# Fitting an antibody to a basic surface of ribosomal protein uS17c

This site on the small ribosomal subunit protein uS17c of *Phaeodactylum tricornutum* mixes two kinds of chemistry. Mobile lysines and arginines lie beside exposed hydrophobic side chains, and an antibody Fv has to accommodate both while paying for the water it strips from each polar group.

Target: MPVKQQIGIVISNKMQKTIVVKIENRYPHPMYSKTLIKTKKYLAHDELGECNIGDQVLVEECRPLSKRKRWKLIKILSKSSLIN

Starting Fv: VH: EVQLVESGGGLVQPGGSLRLSCAASGFSVRDGIINWVRQAPGKGLEWVGEIESEGDDYTTHYAESVKGRFTISRDDSKNSLYLQMNSLKTEDTAVYYCARGHDPIEYQLIGGDIEYPWGQGTTVTVSS VL: DIVMTQTPLSLSVTPGQPASISCKSSQSLLDLDGKNPLNWVLQKPGQSPQRLIYEASNRDSGVPDRFSGSGSGTDFTLKISRVEAEDVGVYYCMQEYSVNTFGQGTKLEIK

Computed backbone of the complex, before any changes:
Amino acid sequence: MPVKQQIGIVISNKMQKTIVVKIENRYPHPMYSKTLIKTKKYLAHDELGECNIGDQVLVEECRPLSKRKRWKLIKILSKSSLIN
Amino acid sequence: EVQLVESGGGLVQPGGSLRLSCAASGFSVRDGIINWVRQAPGKGLEWVGEIESEGDDYTTHYAESVKGRFTISRDDSKNSLYLQMNSLKTEDTAVYYCARGHDPIEYQLIGGDIEYPWGQGTTVTVSS
Amino acid sequence: DIVMTQTPLSLSVTPGQPASISCKSSQSLLDLDGKNPLNWVLQKPGQSPQRLIYEASNRDSGVPDRFSGSGSGTDFTLKISRVEAEDVGVYYCMQEYSVNTFGQGTKLEIK
Repeated sequence: MPVKQQIGIVISNKMQKTIVVKIENRYPHPMYSKTLIKTKKYLAHDELGECNIGDQVLVEECRPLSKRKRWKLIKILSKSSLIN
Repeated sequence: EVQLVESGGGLVQPGGSLRLSCAASGFSVRDGIINWVRQAPGKGLEWVGEIESEGDDYTTHYAESVKGRFTISRDDSKNSLYLQMNSLKTEDTAVYYCARGHDPIEYQLIGGDIEYPWGQGTTVTVSS
Repeated sequence: DIVMTQTPLSLSVTPGQPASISCKSSQSLLDLDGKNPLNWVLQKPGQSPQRLIYEASNRDSGVPDRFSGSGSGTDFTLKISRVEAEDVGVYYCMQEYSVNTFGQGTKLEIK
């Protein structure tokens, strides 16, 4: 079974063990040579509470933990510039 | 002021169709969840369906009593929602409300006092 | 669908006295995140409904603290510590665990 994974930026970590991840998809405009950007936001589970706003993360689709939380943190790919 | 206003109610014969609108003001429906709820005369509240935000691919869910007959859609550029009702039955007679639902993403991003308005309702009568 | 059953269906209360409304679900509402997506909604006479409580126990902004929600799993309770005249109306529980469903409502009146 294929498992969906996404790379995004943490934009909120206010709730316990839950982050909001923003994912940007870039694609060419059908009529111009400029790039179009489409964004989505997901709730993801962060069991250890290790993410900070601005971190780049890999998230994976999982069995829903709640009606709206269907993703989990796999790893932090890059920490925000506020943390060495 | 945060508001929802329904419109499009009226009298329709069984088997007919009607489209309700829900216009939002004072907040953006772009990242939120909106529900349709109805109330038959002298009866309690019945959830009709919901449409989720763009972040959840505009997923819709419906009560079994309306599945296959009703369709919920949204137009975020007009800050509005629609309820298309087909194959109407007399038991669909009710006041129809739209209501702002709790969206954990929206809640976490705004992080404050979110208002959860219900509209004033629009009346649909299905009668011969 | 999850059936929500409220008791009592009607309640007459002397002003200043407490009131309690029970709501039972046909299956557990406790999700894997440890939350219970159970709301309480009030419809005052001649008005649109308004949400009072979300996630079983959290008051919405502007809701007086005399309203409290509790419970988990299948059994939930709304309490009003001291009923006021403005509290009259019909109270509904509603689950958001799987789709959404309302209880039948509990009519609160002042005697």

All structures and outcomes here are predictions, with no binding measurements behind them. Numbering is sequential along each chain.

At the start, heavy-chain CDR-H3 lies across the target strands around V20 and L43, CDR-H2 offers acids to target K40, K67 and R68, and light-chain CDR-L1 follows the target loop at L65.

## Round 1

The edit is V to N at light-chain position 99, in CDR-L3, where the valine's backbone hydrogen-bonds to target K67. On a quick computational pass, it seems binding-neutral. The asparagine finds no lasting partner, while heavy-chain D56 gains a salt bridge to target R68, perhaps in compensation. The valine stays.

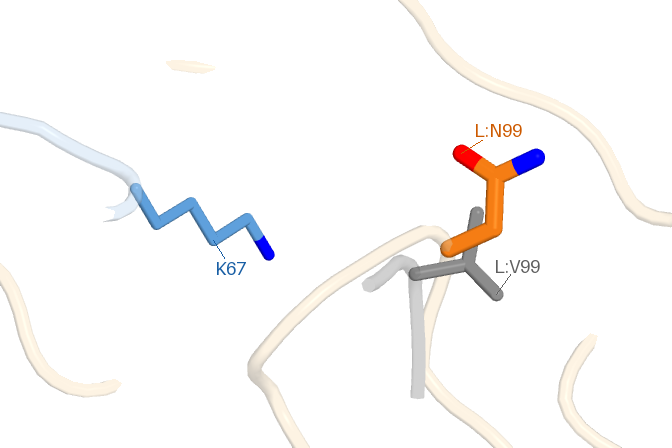
V to N at light-chain position 99, with the old side chain gray, the new one orange and target K67 blue. Dashes in these pictures mark polar contacts in a single prediction; the discussion ignores those that don't recur across predictions.

## Round 2

Q to Y at heavy-chain position 108 comes with K to S at light-chain position 35. The CDR-H3 glutamine hydrogen-bonds with target S12, K14 and T18 and rests against M15 and V20; the CDR-L1 lysine only grazes M15.

This variant is predicted to bind worse and is dropped. It has no reliable pose, so crowding by the tyrosine ring is only a guess, and the serine may contribute.

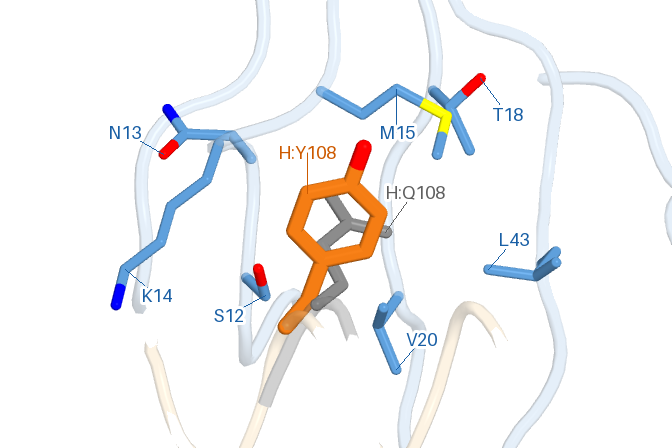
Q to Y at heavy-chain position 108, near target S12, M15 and V20.

## Round 3

N to D at light-chain position 100 charges a CDR-L3 residue that hardly reaches target K67. The computed verdict on binding is steady, and the edit is not kept. The aspartate does form a salt bridge with K67, but the cost of dehydrating the charges may cancel the attraction.

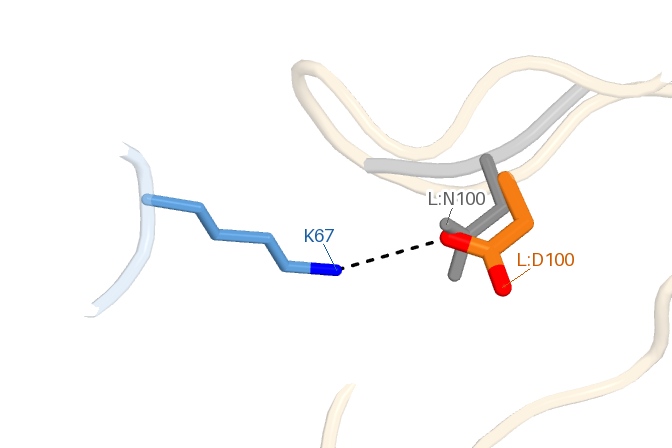
N to D at light-chain position 100, beside target K67.

## Round 4

L to I at light-chain position 32 alters a CDR-L1 residue that leans on target L65 and pairs with its backbone. Predicted binding is about level with the best design so far, so leucine stays. Isoleucine preserves those contacts and reaches target H45, while polar contacts reshuffle elsewhere. A hydrophobe of equal size apparently serves as well.

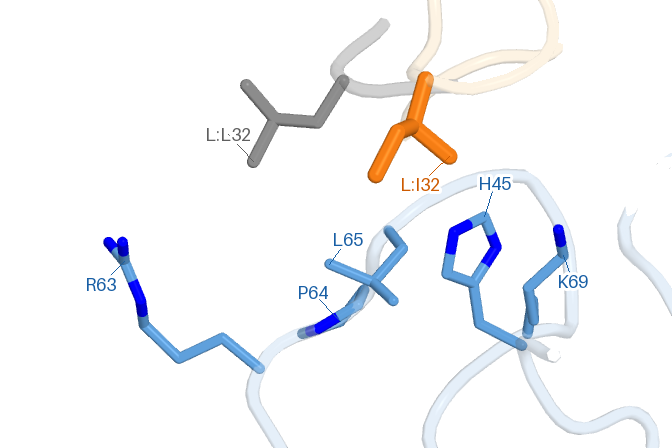
L to I at light-chain position 32, with target H45, R63 and L65.

## Round 5

Neighbours in heavy-chain CDR-H3 change together: P to Q at position 104 and I to Q at position 105. The proline touches target L43 and R68, and the isoleucine covers target K41, Y42 and L43.

The pair is predicted to make a poorer binder and is discarded. No dependable pose emerges. Polar amides probably cover this strand badly, though the edits cannot be separated.

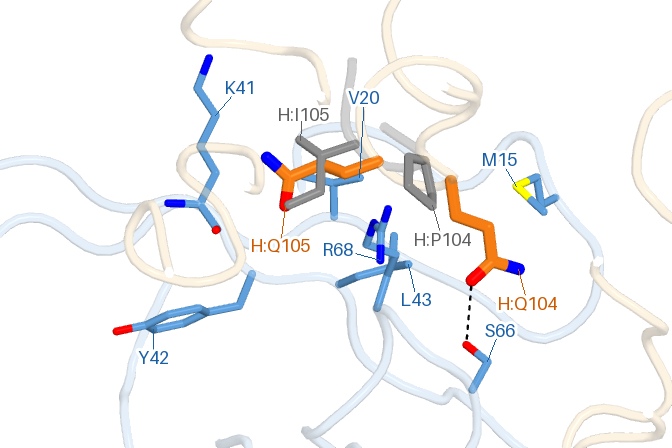
P to Q at heavy-chain position 104 and I to Q at 105, near target K41, Y42, L43 and R68.

## Round 6

Q to R at heavy-chain position 108 replaces the glutamine lodged among target S12, M15, T18 and V20. In the prediction this seems to hurt binding, so glutamine stays. The placement is too uncertain to read contacts, but a long cation is plausibly a poor match for a partly hydrophobic patch on a basic protein.

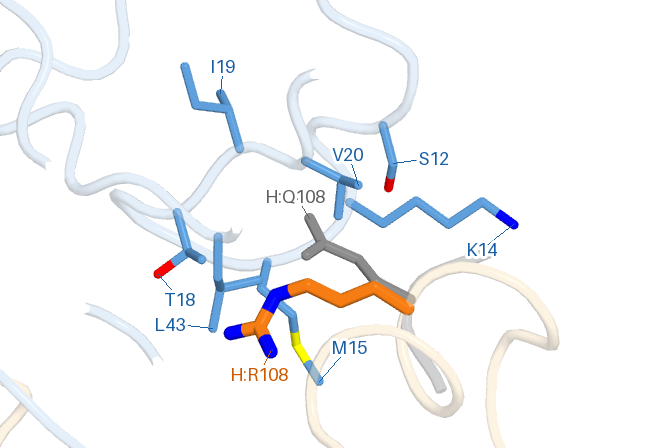
Q to R at heavy-chain position 108, near target K14, M15 and V20.

## Round 7

P to F at heavy-chain position 104 exchanges only the proline against target L43 and R68. The variant is expected to bind worse and is set aside, with no trustworthy pose. Since phenylalanine is amply hydrophobic, the proline's compactness or its restraint on the loop may be what counts.

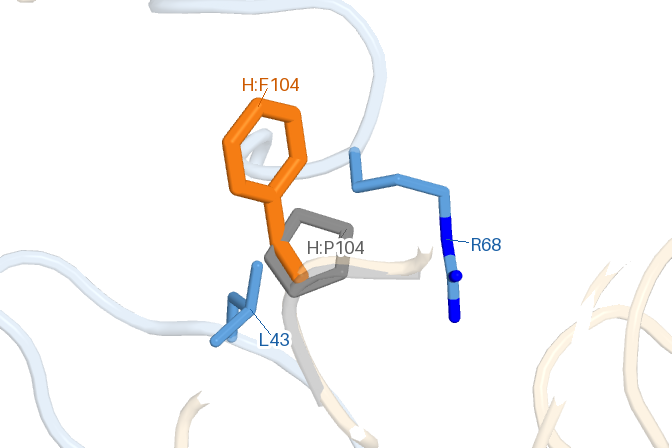
P to F at heavy-chain position 104, with target L43 and R68.

## Round 8

P to K at heavy-chain position 104 joins D to S at light-chain position 33. The proline meets target L43 and R68; the CDR-L1 aspartate pairs with the backbone of target L65 and forms a salt bridge with K69.

The predicted verdict is weaker binding, and neither edit survives. The geometry is unresolved, but both edits make the antibody more positive, which should suit this surface poorly.

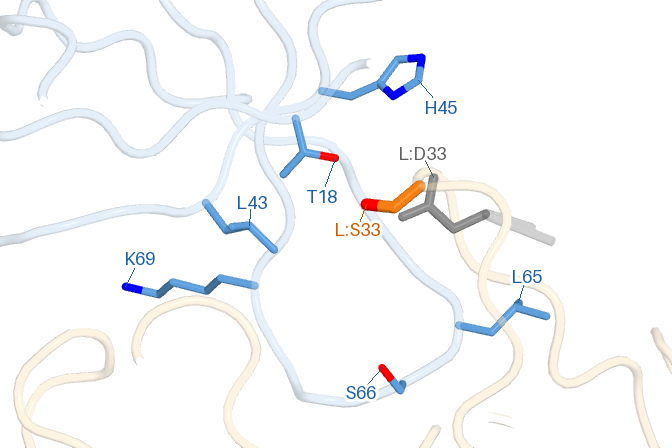
D to S at light-chain position 33, near target L65, S66 and K69.

## Round 9

E to S at heavy-chain position 50, in CDR-H2, accompanies D to T at light-chain position 33. The glutamate pairs with target K67 and R68, the aspartate with target K69.

Modelled binding strength falls below the best design so far, so both acids stay. The variant cannot be placed with confidence. Lost charge pairing is a reasonable explanation, without singling out either edit.

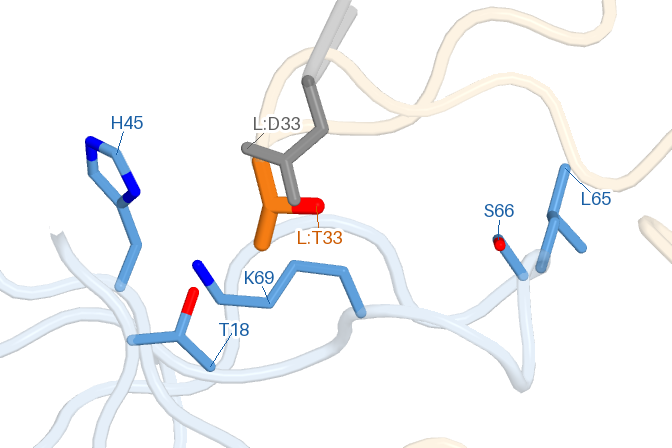
D to T at light-chain position 33, near target L65 and K69.

## Round 10

Q to M at heavy-chain position 108 swaps a thioether for the amide that hydrogen-bonds to target S12 and the T18 backbone. This is predicted to make a better binder, and it becomes the best design so far.

Methionine keeps the backbone hydrogen bond to target S12 and lies against S12 through M15 and T18 through V20. Heavy-chain D103 also gains a salt bridge to target R68. A slender, flexible, nonpolar chain probably follows this surface more closely than glutamine, without tyrosine's bulk or arginine's charge.

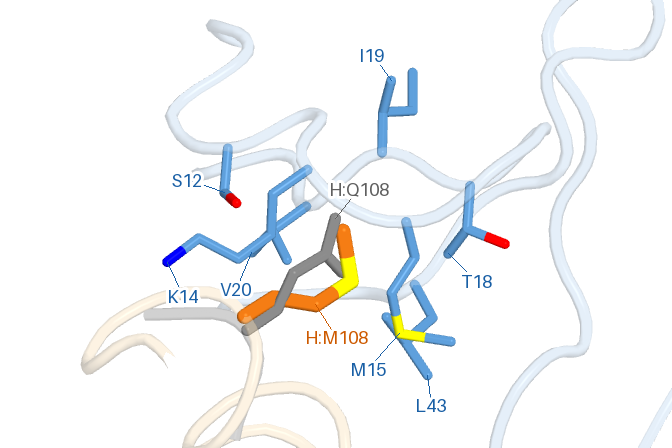
Q to M at heavy-chain position 108, among target S12, M15, T18, I19 and V20.

## Round 11

The light chain takes L to E at position 32 and D to M at position 33. Both old residues pair with the backbone of target L65; the leucine now also touches target R63, and the aspartate holds K69.

On a computed pass, the pair seems to hurt binding and is dropped. The glutamate stays against target L65 and bonds to the S66 backbone, while the methionine meets T18. Losing the L65 backbone pairing and the K69 salt bridge likely outweighs these additions.

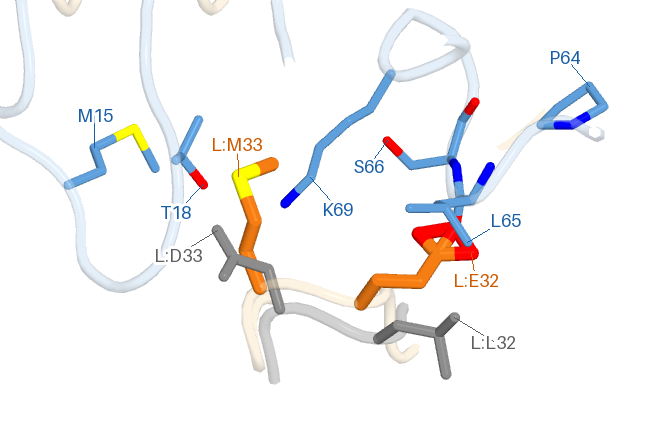
L to E at light-chain position 32 and D to M at 33, near target T18, L65 and K69, with the old binder laid onto the new pose.

## Round 12

Two acids are shortened: E to D at heavy-chain position 54 and E to D at light-chain position 96. The first, in CDR-H2, skims target T39 and K41; the second, in CDR-L3, scarcely meets target K67.

This variant is predicted to bind better, and both edits are carried forward. Heavy-chain D54 settles against target K40 and K41 and hydrogen-bonds to the K41 backbone, while light-chain D96 forms a salt bridge with target K67. Shorter side chains may position their carboxylates with less loss of freedom, but either edit could account for the gain.

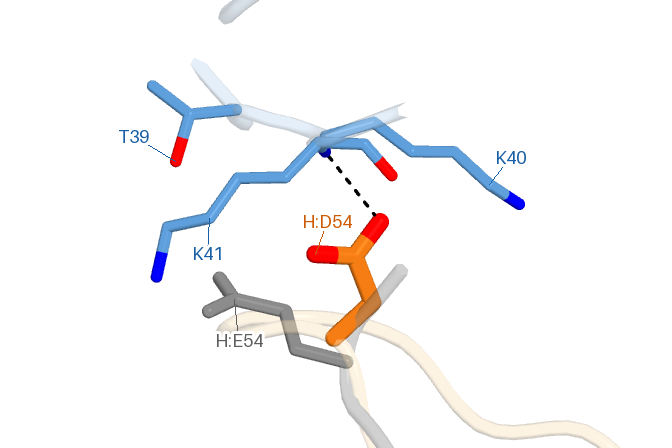
E to D at heavy-chain position 54, beside target T39, K40 and K41.

## Round 13

P to H at heavy-chain position 104 comes with L to D at light-chain position 32. The proline rests on target L43, the leucine on target R63 and L65.

The computed verdict is far weaker binding, and the pair is rejected. Yet histidine still touches L43, and aspartate keeps the L65 contacts while adding a salt bridge to R63. The contacts do not explain so large a loss.

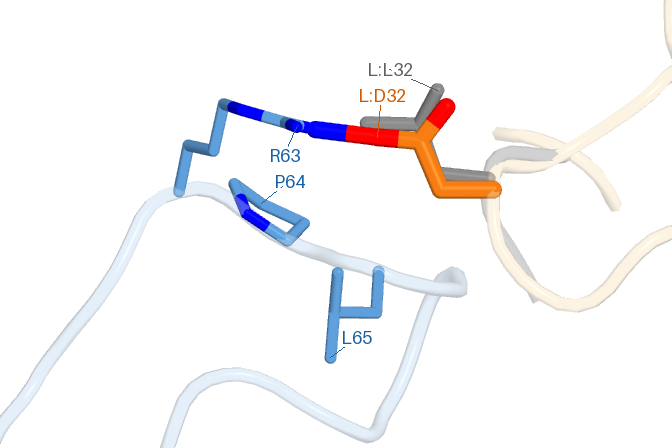
L to D at light-chain position 32, with target R63, P64 and L65.

## Round 14

M to Q at heavy-chain position 108 is combined with D to E at light-chain position 31. The methionine covers the patch around target M15 and V20, and the CDR-L1 aspartate sits against target S66.

Predicted binding is far below the best design so far, and neither edit stays. Glutamine recovers its side-chain hydrogen bonds but gives up target N13 and I19; glutamate hydrogen-bonds to S66. Undoing round 10 probably explains part of the drop.

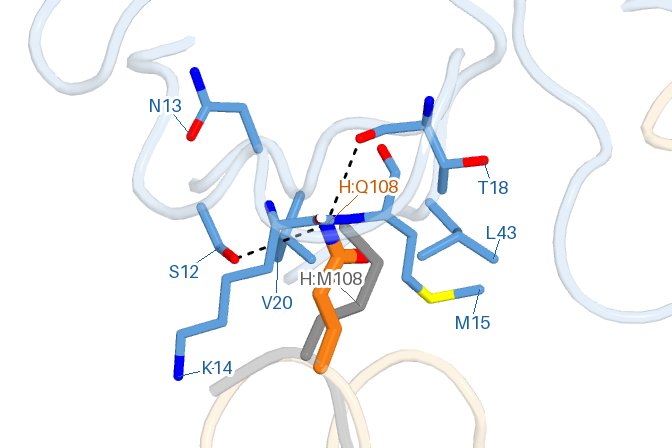
M to Q at heavy-chain position 108, near target S12, N13, M15 and V20.

## Round 15

D to G at heavy-chain position 56 accompanies L to V at light-chain position 32. The CDR-H2 aspartate touches target K38 and bonds to the T39 backbone; the leucine spans target R63 and L65.

The result is predicted to be a poorer binder and is not kept. Glycine holds no persistent contact, and valine touches only L65, whose backbone pairing with CDR-L1 disappears. Salt bridges also rearrange elsewhere. Either truncation could loosen its loop's hold.

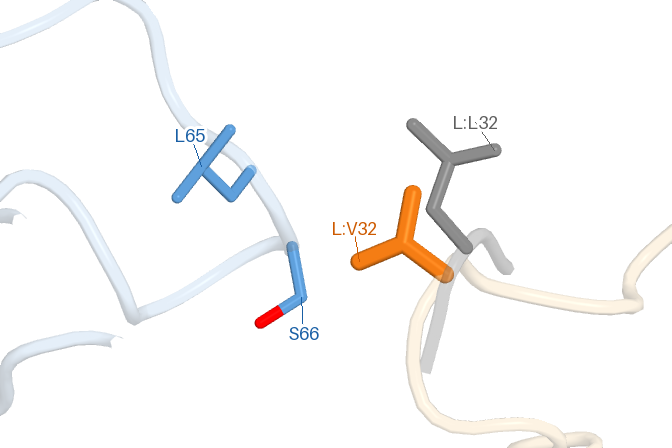
L to V at light-chain position 32, near target L65 and S66, with the old binder laid onto the new pose.

## Round 16

D to E at light-chain position 31 now comes alone, lengthening the acid against target S66. It seems to hurt predicted binding, so aspartate stays. Glutamate keeps S66 and adds a hydrogen bond to the target K67 backbone, leaving no obvious cause in the contacts. This edit probably shares responsibility for round 14.

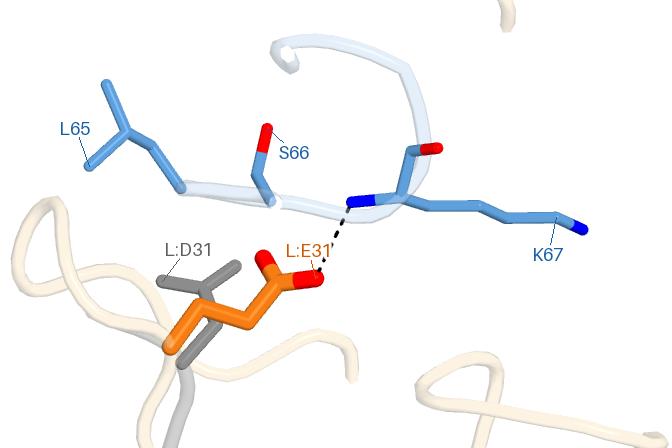
D to E at light-chain position 31, with target L65, S66 and K67.

## Round 17

M to L at heavy-chain position 108 puts a branched hydrophobe where methionine touches target S12, N13, M15 and T18 through V20. The variant is modelled to bind worse, and methionine stays. Leucine retains the backbone bond to S12 but packs against only M15 and V20, suggesting that reach and shape matter alongside hydrophobicity.

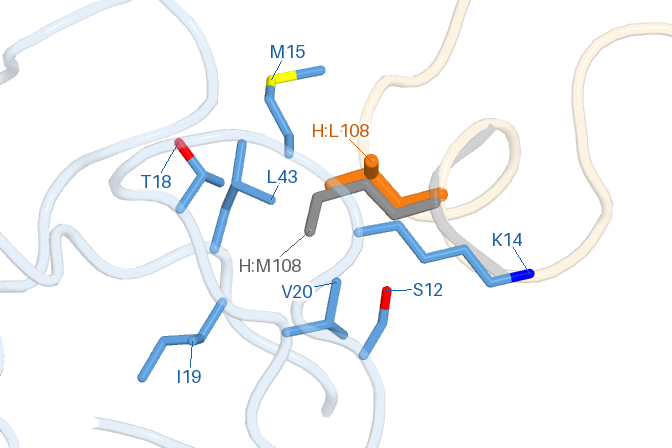
M to L at heavy-chain position 108, among target S12, M15, I19 and V20.

## Round 18

D to G at heavy-chain position 54 removes the side chain lying against target K40 and K41. The predicted verdict is essentially unchanged binding, and aspartate is retained.

Glycine bonds to the K41 backbone through its own backbone, and heavy-chain S53 and D56 gain backbone hydrogen bonds that may compensate. The gain in round 12 may therefore owe more to light-chain D96, or to removing heavy-chain E54, than to this aspartate.

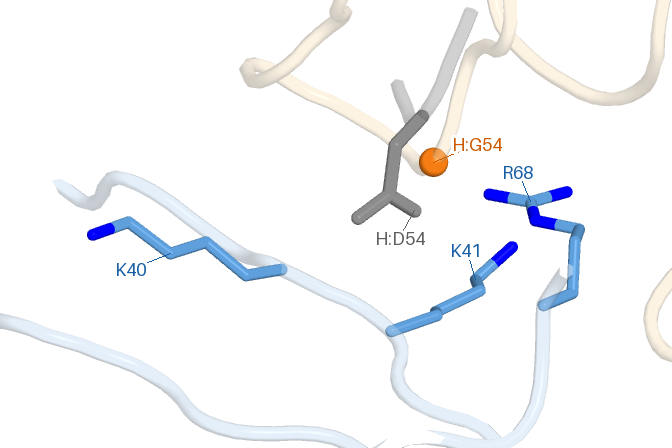
D to G at heavy-chain position 54, with target K40, K41 and R68.

## The resulting design and what the target asks for

The best design overall comes from round 12. It carries Q to M at heavy-chain position 108, E to D at heavy-chain position 54 and E to D at light-chain position 96. It is predicted to bind far better than the start, with moderate confidence in the modelled interface.

Final Fv: VH: EVQLVESGGGLVQPGGSLRLSCAASGFSVRDGIINWVRQAPGKGLEWVGEIESDGDDYTTHYAESVKGRFTISRDDSKNSLYLQMNSLKTEDTAVYYCARGHDPIEYMLIGGDIEYPWGQGTTVTVSS VL: DIVMTQTPLSLSVTPGQPASISCKSSQSLLDLDGKNPLNWVLQKPGQSPQRLIYEASNRDSGVPDRFSGSGSGTDFTLKISRVEAEDVGVYYCMQDYSVNTFGQGTKLEIK

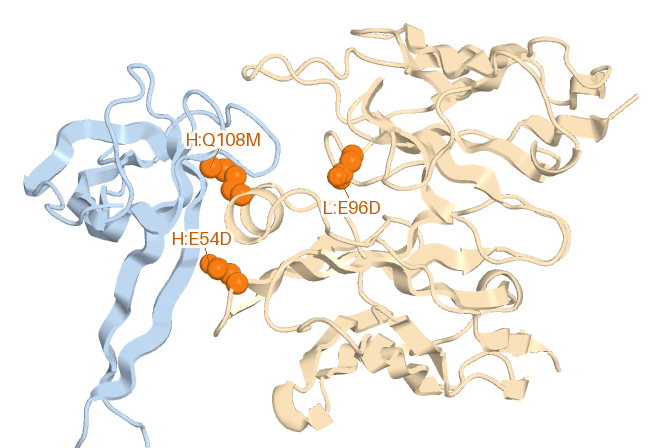
The whole final complex, with the target pale blue, the binder pale orange and side chains that differ from the start as orange spheres.

The predictions favor a nonpolar centre on heavy-chain CDR-H3. Position 108 does best with unbranched methionine over target M15 and V20, ahead of glutamine, leucine, tyrosine or arginine. Heavy-chain P104 and I105 cover target L43, and every variant lacking the proline fares worse, though only phenylalanine is tested alone.

Along the target's L65 loop, they favor leucine or isoleucine at light-chain position 32, with its backbone pairing intact, and aspartate over glutamate at light-chain position 31. Light-chain D33 also looks worth keeping, on the evidence of paired edits.

Around these patches they favor acids facing the target's lysines and arginines, including heavy-chain E50, E52, D57 and D103 and light-chain D96, while heavy-chain position 54 accepts aspartate or glycine. They argue against rings or positive charge at heavy-chain positions 104 and 108, against stripping out paired acids, and against assuming that an extra salt bridge or hydrogen bond will strengthen predicted binding.